Side-chain substitutions in a nanobody directed at a RING-type domain

The starting design is a 116-residue nanobody (VHH) modelled against a RING-type domain-containing protein from Eumetazoa, of which the sequence shown may be a single domain.

Target: MHIDMLMERRIKLEALNNHIICTICQGYLIDATTVTECLHTFCKSCLVKHLEENNTCPTCQQVIHQSHPLNYISFDRTMQDIVYKLVPELQDSEFLEQTTVVGYFPTP

Starting nanobody: QVQLVESGGGLVQPGGRLRLSCAASGFTFSDYNMQWYRQSPGTERELVAAIRDFLGLTDYGDSVKGRFTISRDNAKTTVYLEMNSLKPEDTATYYCSATDNKARYWGRGTQVTVSS

Here is the predicted structure of the unmutated complex.
């Protein structure tokens, strides 16, 4: 049984959660997208949905742009690569469904 | 209270070098993303370089990539901008900025002038 390895993995991830968790959906970053001005990162779908009715960063509340906020966000390949190295299961659609529904990792 | 104090600006010839410093106080420096912005008269303020608290990840504006280097020293609570191969287009007031989850702080700026 590999329960001890999973527990050790969870302890390591707790130290990094503040940096690899989307604050909108509370899941790991999927298509990590960073606001250029403040450097806060979210899932692409979460941030785009938020910007449909808002022009502010969901974390710090600063205005991204008065009229064209989508031009001031960009895919963050470096951050996404880090997340995939730390949580390689994110590339598995079965794991993503389970994580989203049950809150797989504890809060820090 | 938060303070960001830029220094190291001045007049330099094209092709020259400068090192800007931004001394920070009044907040937990290691928890903040740090940035350099610049602004010339009649233009919008633009991001020059950024360095995150997370892993020290850096990013640069396209016009300075390969010429400028941002770094931070958490023990001295200072962020730096090494500027090489300076061009007249780099003439601007340079501002230090710090951000966390709640706020953004700005310095007062330091003038960089690149002229013959």
């Amino acid at each position: 049984m590999h329960i001890d390895m999973l527990m050790e993995r969870r302890i390591k991830l707790e130290a990094l959660n503040n940096h690899i968790i989307c604050t909108i959906c509370q899941g790991y970053l999927i298509d990590a997208t960073t606001v250029t001005e403040c450097l806060h990162t979210f899932c692409k779908s979460c941030l785009v949905k938020h910007l449909e009715e808002n022009n502010t960063c969901p974390t710090c509340q600063q205005v991204i742009h008065q009229s064209h906020p989508l031009n001031y966000i960009s895919f963050d390949r470096t951050m996404q690569d880090i997340v995939y190295k730390l949580v390689p299961e994110l590339q598995d659609s079965e794991f993503l469904e389970q994580t989203t529904v049950v809150g797989y990792f504890p809060t820090p | 209270q938060v303070q960001l104090v830029e220094s190291g600006g001045g007049l330099v010839q094209p092709g020259g070098r400068l090192r800007l410093s931004c001394a920070a106080s009044g907040f937990t420096f290691s928890d903040y993303n740090m940035q350099w912005y610049r602004q010339s008269p009649g233009t919008e303020r633009e991001l020059v370089a950024a360095i995150r608290d997370f892993l020290g990840l850096t990013d640069y504006g396209d016009s300075v990539k390969g010429r400028f280097t941002i770094s931070r020293d958490n023990a001295k609570t200072t962020v730096y901008l090494e500027m090489n191969s300076l061009k007249p287009e780099d003439t601007a007031t340079y501002y230090c900025s710090a951000t966390d989850n709640k706020a953004r702080y700005w310095g007062r700026g330091t003038q960089v002038t690149v002229s013959s």

The binder's CDR1, CDR3 and framework residue Tyr37 meet the target's Glu37–His40 segment, with CDR3 also reaching target Thr59 and Gln62. In CDR2, Arg52 forms a salt bridge with target Asp76, while Phe54 and Leu57 cover a helical patch comprising target His19, Thr78, Met79 and Ile82.

All structures and binding outcomes here are computed, and none has been measured. Numbering is sequential along each chain and follows no antibody scheme. Each variant is built on, and compared with, the best design so far, called the incumbent.

1. L55K/D100E changes Leu55 in CDR2, which grazes target Ile82, and Asp100 in CDR3, whose backbone hydrogen-bonds to target His40. With both in place, the binder is predicted to fall far below the incumbent. No reliable pose emerges. A charge beside hydrophobic Ile82 may be costly, but the two effects cannot be separated.

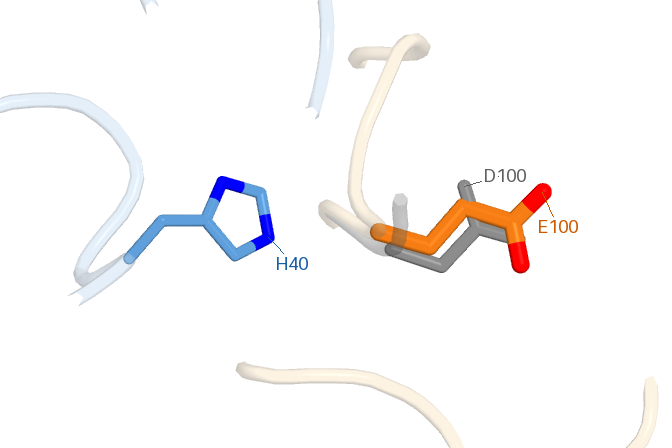
D100E near target His40, overlaid on the earlier pose, with the old side chain gray, the new one orange and target residues blue. Dashes in these pictures mark polar contacts in a single prediction; the text follows the consensus of the predictions, so the two can differ.

2. R52F/L57M replaces the arginine paired with target Asp76 and the leucine resting on target Thr78 and Ile82. Predicted affinity is severely compromised, and the model cannot place the binder with confidence. Phenylalanine cannot form the salt bridge, a plausible cause, although Met57 may contribute.

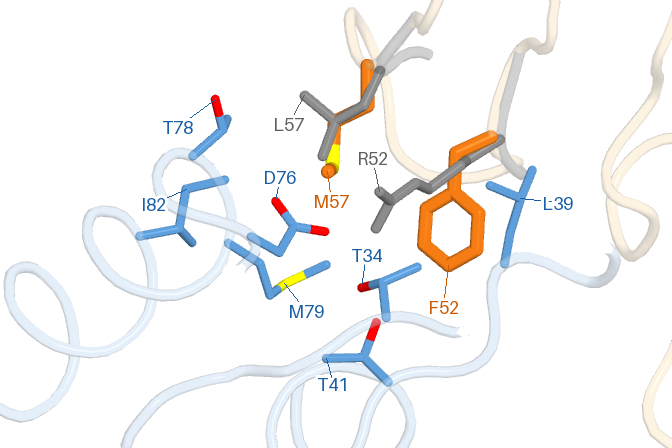
R52F/L57M overlaid on the earlier pose, near target Asp76, Thr78 and Ile82.

3. N101S/R104G shortens two CDR3 residues. Asn101 hydrogen-bonds to target His40 and touches Thr59, while Arg104 bonds to target Gln62 and the Glu37 backbone. Next to the incumbent, this variant is expected to bind far worse. Its pose is uncertain, perhaps because serine has less reach and glycine has no side chain to offer.

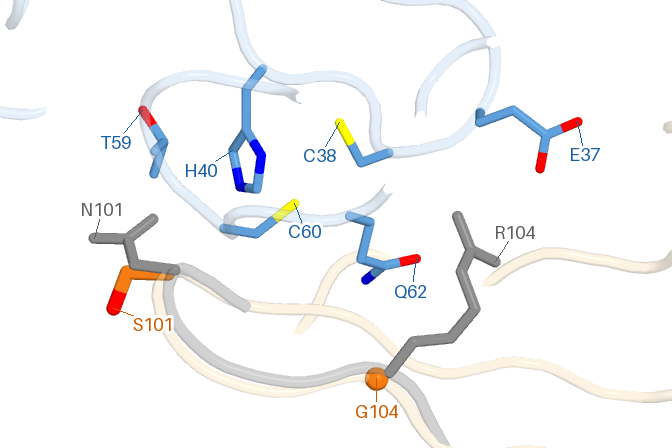
N101S/R104G overlaid on the earlier pose, near target Glu37, His40, Thr59 and Gln62.

4. D59L replaces a CDR2 aspartate that has no consistent target contact. With leucine in place, the binder outperforms the incumbent by a wide predicted margin and succeeds it. Leu59 lies against target Thr34 and Asp76. Binder Glu44 gains hydrogen bonds to target His65 and Tyr72, binder Tyr37 trades its bond to the Glu37 side chain for one to the Thr36 backbone, and binder Asn101 leaves target Thr59. The gain probably combines new packing with removal of a negative charge near Asp76.

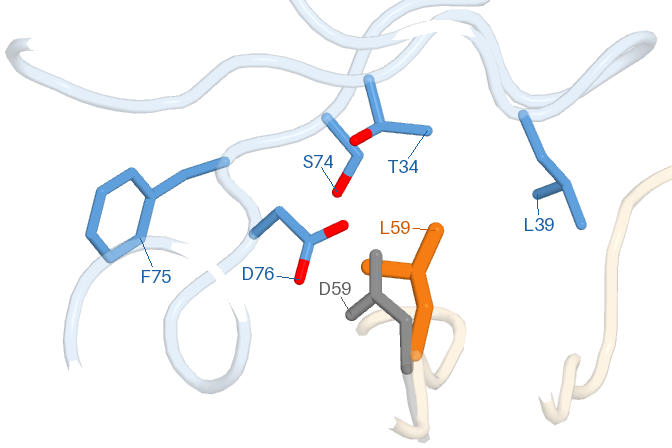
D59L near target Thr34 and Asp76, with the old binder overlaid on the new pose.

5. L55N alters a leucine that now sits against target Ile82. Modelled affinity drops sharply, and no dependable pose is found. Asparagine is close to leucine in size but polar, which suggests that this contact depends on hydrophobic character.

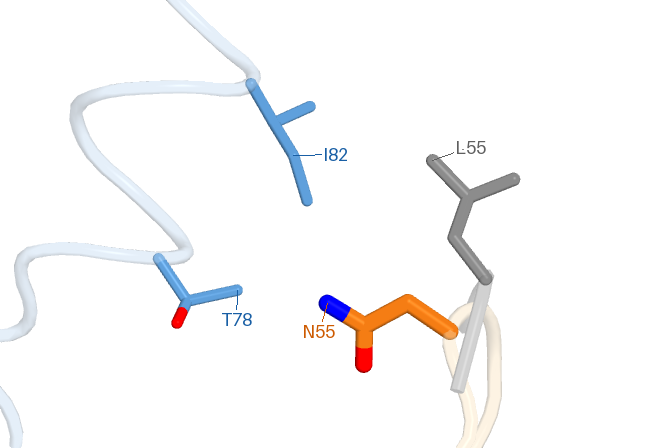
L55N near target Thr78 and Ile82.

6. L57R changes the leucine covering target Thr78, Met79 and Ile82. The variant is predicted to bind far worse than the incumbent and has no convincing placement. A long, charged side chain probably cannot shed its water cheaply against this largely nonpolar surface.

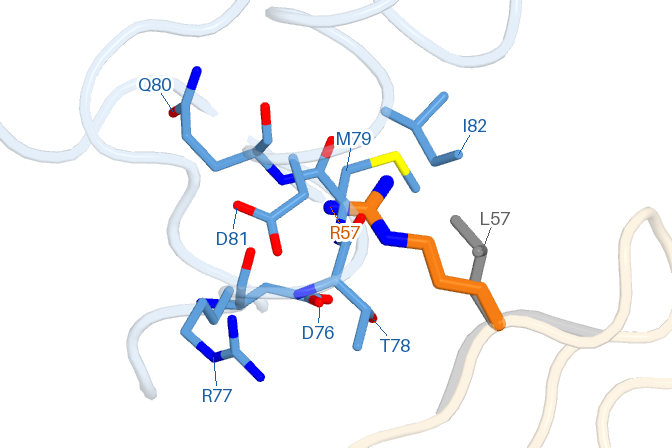
L57R overlaid on the earlier pose, near target Thr78, Met79 and Ile82.

7. R52L/L55F/L57W/R104F alters four contacts. Binder Arg52 now bonds to target Thr34 and Thr41 as well as Asp76, and touches Met79. The two leucines cover the target's Ile82 patch, and binder Arg104 bonds to the Glu37 backbone. With these substitutions, the binder is predicted to underperform the incumbent badly, and its pose is unresolved. Lost polar bonds and crowding by aromatic rings are both possible causes.

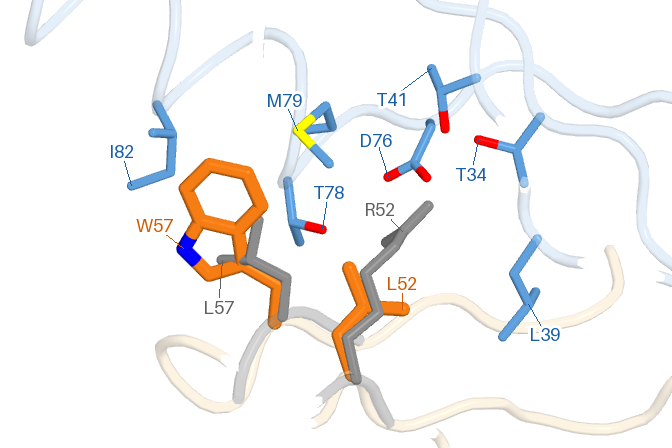
R52L and L57W overlaid on the earlier pose, near target Thr34, Asp76, Met79 and Ile82.

8. N101Q lengthens a CDR3 amide that at this stage only brushes target His40. Predicted affinity is essentially unaltered, and the incumbent stays. Gln101 makes the same marginal contact, so the extra methylene appears to be tolerated without adding anything.

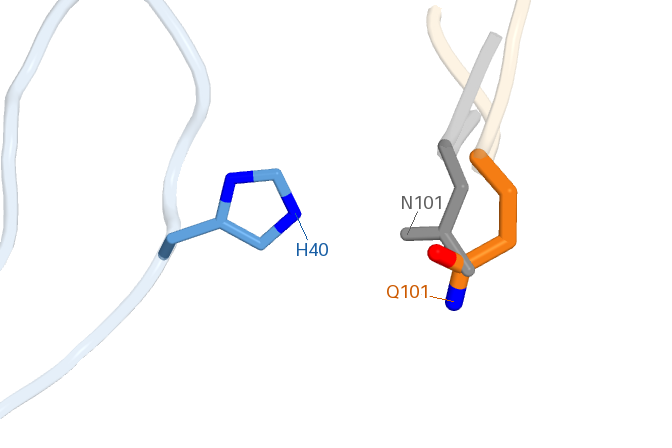
N101Q near target His40.

9. R52K/L57I makes conservative changes to the arginine bonded to target Thr34, Thr41 and Asp76 and the leucine on target Thr78, Met79 and Ile82. Next to the incumbent, the variant is expected to bind worse. Lys52 keeps Thr41 and Asp76 but loses Thr34 and Met79, while Ile57 retains all of leucine's partners. Binder Gln35 and Tyr37 gain bonds to target Glu37, but binder Tyr37 and Thr58 lose theirs to target Thr36 and Thr78, respectively. These mixed shifts single out neither substitution.

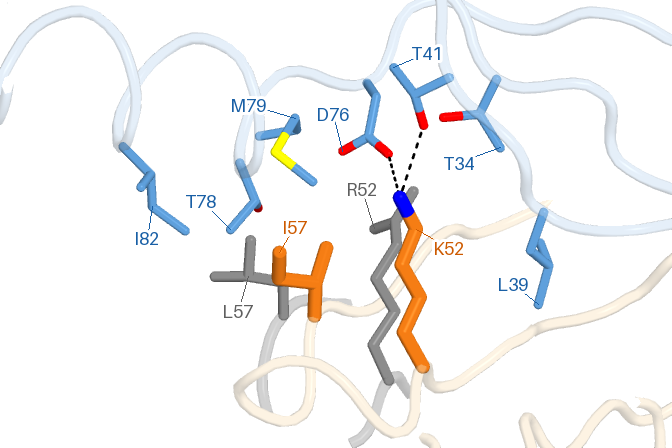
R52K/L57I near target Thr41, Asp76, Thr78, Met79 and Ile82.

10. R52K/D53S pairs the same replacement of Arg52 with a change at Asp53, which has no stable target contact. With both in place, the binder is predicted to outperform the incumbent and is carried forward. Lys52 retains only the salt bridge to target Asp76, and Ser53 makes no lasting contact, so the contacts do not explain the gain. Removing a negative charge beside the lysine may help, but D53S is not tested alone.

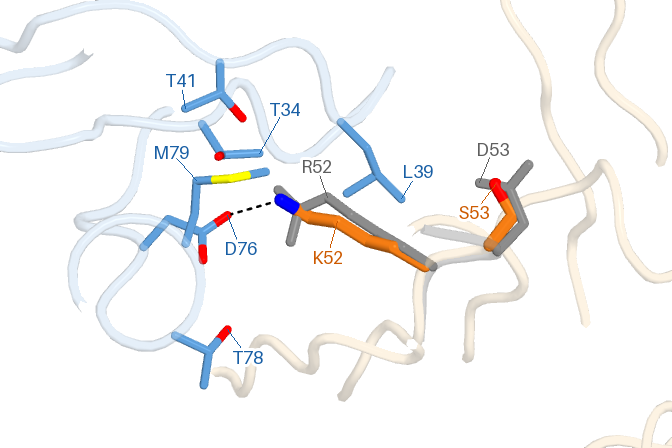
R52K/D53S near target Thr34, Thr41 and Asp76.

11. A50G/L57I/T99V/R104K spans CDR2 and CDR3. Ala50 rests on target Leu39, Leu57 covers the helical patch, Thr99 skims target Cys38 and Leu39, and Arg104 bonds to the target's Glu37 backbone. Predicted affinity is improved, and this variant becomes the incumbent. Gly50 withdraws somewhat from Leu39, Ile57 keeps the patch, and Val99 settles on Cys38. Lys104 keeps the backbone bond, adds a salt bridge with Glu37 and touches target Gln62. Binder Asn33 and Gln35 gain bonds to the target's Thr36–Cys38 backbone, while binder Tyr37 loses its bonds there and Glu44 releases target His65. A closer fit along this loop is a plausible reason, though no one substitution can take the credit.

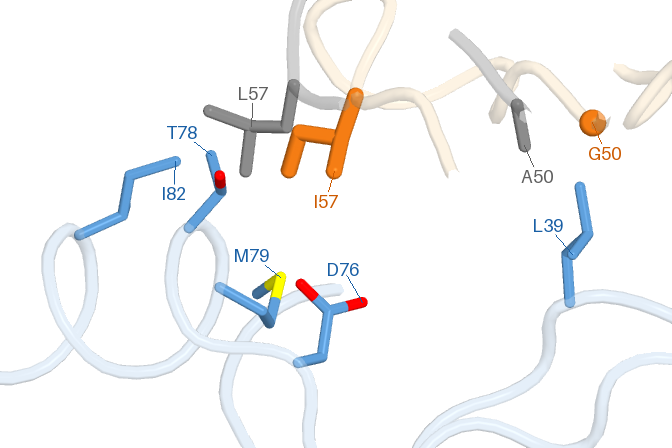
A50G and L57I near target Leu39, Thr78, Met79 and Ile82.

12. V99F/K104R enlarges the valine on target Cys38 and restores arginine in place of the lysine paired with target Glu37. The variant is modelled to bind worse than the incumbent. Phe99 reaches target Cys60 and Gln62 as well as Cys38, and the backbone of binder Lys102 gains a bond to Gln62. However, Arg104 keeps only the Glu37 backbone bond, and binder Asn101 loses its hold on target Thr59. The added packing apparently fails to offset the lost salt bridge or an altered CDR3 fit.

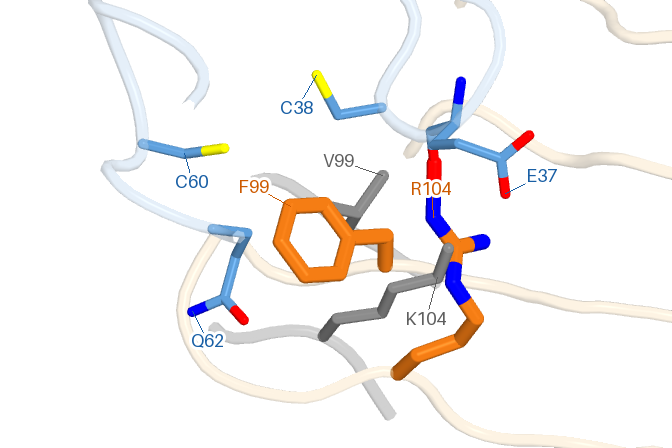
V99F/K104R near target Glu37, Cys38, Cys60 and Gln62.

13. K52N replaces a lysine that, in the incumbent, pairs with target Asp76, hydrogen-bonds to Thr34 and Thr41, and lies along Leu39. With asparagine in place, the binder is predicted to underperform the incumbent. Asn52 keeps only the Leu39 contact, which binder Leu59 now shares. This single substitution suggests that the pocket needs a long, positively charged side chain.

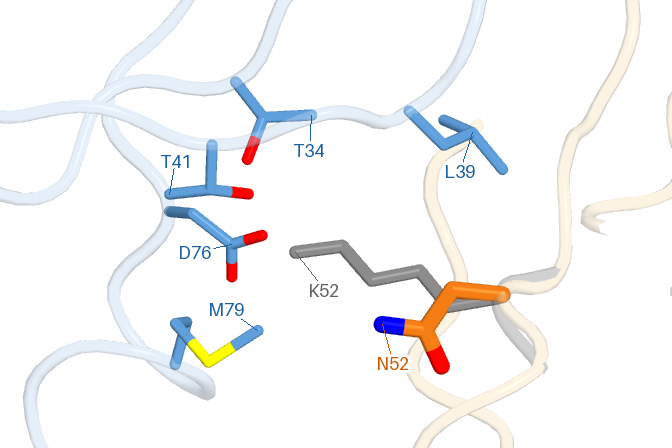
K52N near target Thr34, Leu39, Thr41 and Asp76.

14. L59N puts an amide where leucine contacts target Thr34. Predicted affinity is compromised. Asn59 leaves Thr34 and only grazes target Leu39, although binder Lys52 gains a bond to the Leu39 backbone. Since asparagine is neutral, leucine's earlier advantage over aspartate probably reflects nonpolar packing and not charge removal alone.

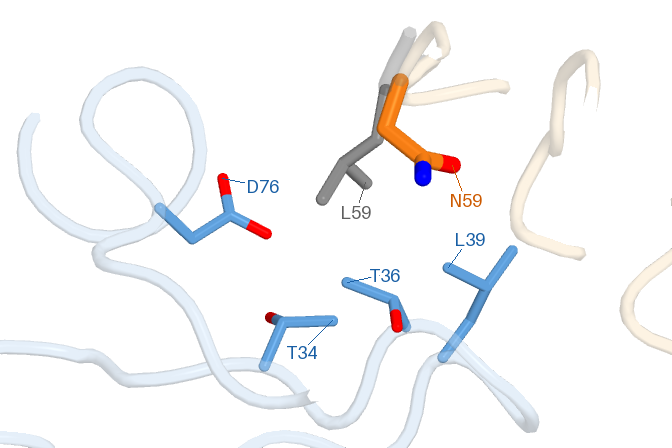
L59N near target Thr34, Leu39 and Asp76.

15. N33I/M34E/Q35F/A103Q mainly alters CDR1. Asn33 and Gln35 bond to the target's Thr36–Cys38 backbone and flank its Leu39, while Met34 and Ala103 lightly touch target Leu39 and Gln62, respectively. Next to the incumbent, the variant is expected to bind far worse, and no trustworthy pose results. Isoleucine and phenylalanine cannot supply the amides' hydrogen bonds, and a charge at the usually inward-facing position 34 may also disturb the nanobody fold.

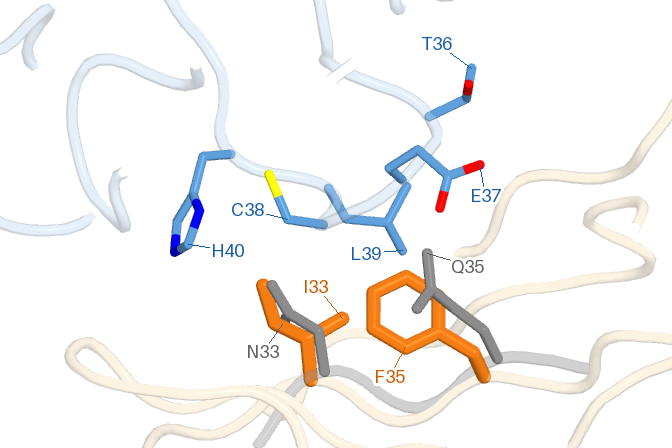
N33I and Q35F near target Thr36, Glu37, Cys38 and Leu39.

16. N33Y changes only the asparagine that bonds to the target's Cys38 backbone and touches its Leu39. With tyrosine in place, the binder is predicted to fall far short of the incumbent. Tyr33 lies against target Leu39 and His40, but the backbone bond is gone. A small, well-placed amide seems to be worth more here than a larger contact surface.

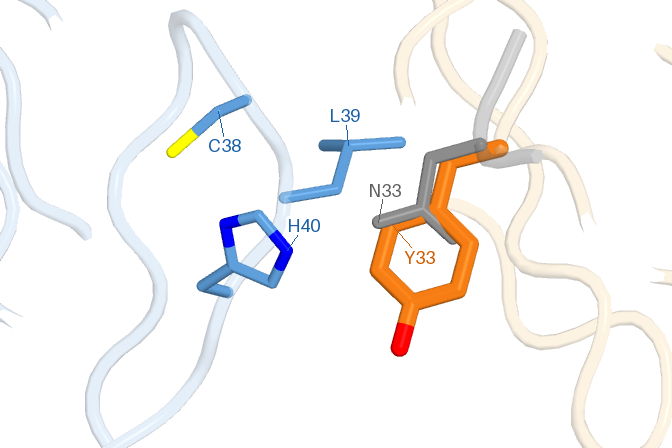
N33Y near target Cys38, Leu39 and His40.

17. N33E/I51K/N101K/K104Q changes the charge at four positions. Asn33 bonds to the target's Cys38 backbone, Ile51 is at the edge of target Leu39, Asn101 engages target His40 and Thr59, and Lys104 pairs with target Glu37. Computed affinity is severely compromised, with no credible docking arrangement. Gln104 cannot keep the salt bridge and Glu33 lacks the amide's hydrogen-bond donor, but any of the four may be responsible.

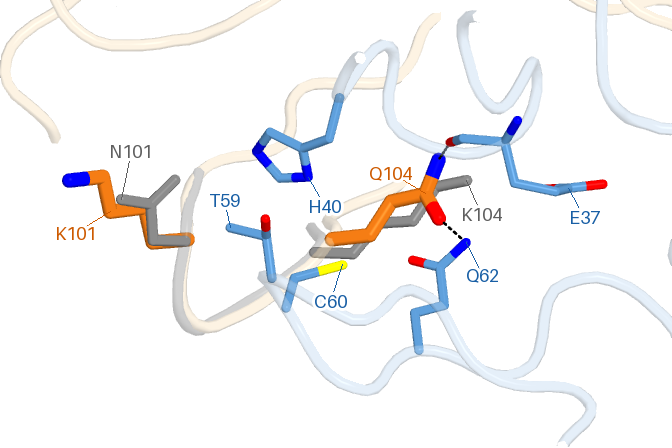
N101K and K104Q near target Glu37, His40, Thr59 and Gln62.

18. F54K/V99Q/D100E/N101L replaces the ring resting on target Leu16, His19, Ile20 and Met79, along with three CDR3 residues. Val99 contacts target Cys38, Asp100 brushes target His40 and Cys60, and Asn101 engages target His40 and Thr59. The variant is predicted to bind far worse than the incumbent. Lys54 retains only His19, Gln99 stays on Cys38, Glu100 has no persistent contact, and Leu101 loses the His40 bond. Binder Lys104 also loses its salt bridge, despite new bonds from binder Glu44 and Lys102 to target Tyr72 and Gln61. Uncovering the hydrophobic patch is a likely contributor, though it is not isolated.

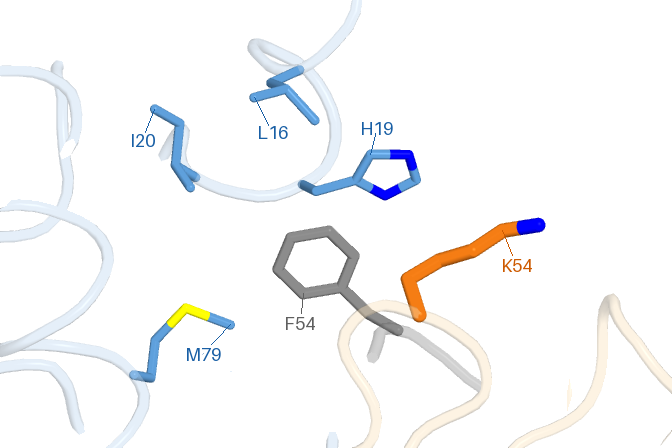
F54K near target Leu16, His19, Ile20 and Met79.

The best design overall is variant 11, which carries A50G/R52K/D53S/L57I/D59L/T99V/R104K relative to the start. It is predicted to bind far better than the starting design, and its interface is modelled with confidence.

Final nanobody: QVQLVESGGGLVQPGGRLRLSCAASGFTFSDYNMQWYRQSPGTERELVAGIKSFLGITLYGDSVKGRFTISRDNAKTTVYLEMNSLKPEDTATYYCSAVDNKAKYWGRGTQVTVSS

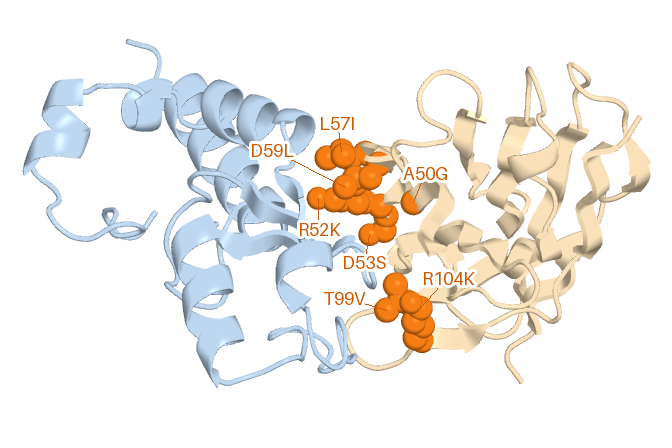
The final complex, with the target pale blue, the binder pale orange and side chains that differ from the start as orange spheres.

For this target, the predictions favor a hydrophobic CDR2 surface supported by specific polar contacts. Binder Phe54, Leu55 and an aliphatic residue at 57 cover the target's helical patch from Leu16, His19 and Ile20 to Thr78, Met79 and Ile82. Leucine at binder position 59, the clearest single gain, lies against target Thr34. A long cation at binder position 52 pairs with target Asp76, and the best design adds a second salt bridge between its Lys104 and target Glu37.

Along the target's Thr36–His40 segment, the models favor amides at binder positions 33 and 35 for backbone hydrogen bonds, with binder Tyr37 on Glu37, Leu47 on Thr36, a compact Val99 on Cys38 and an amide at 101 beside His40. The evidence is firmest for positions 33, 52, 55, 57 and 59, where single substitutions change the outcome. It argues against a bulky ring at 33, a short neutral residue at 52, and polar or charged side chains at 55, 57 and 59.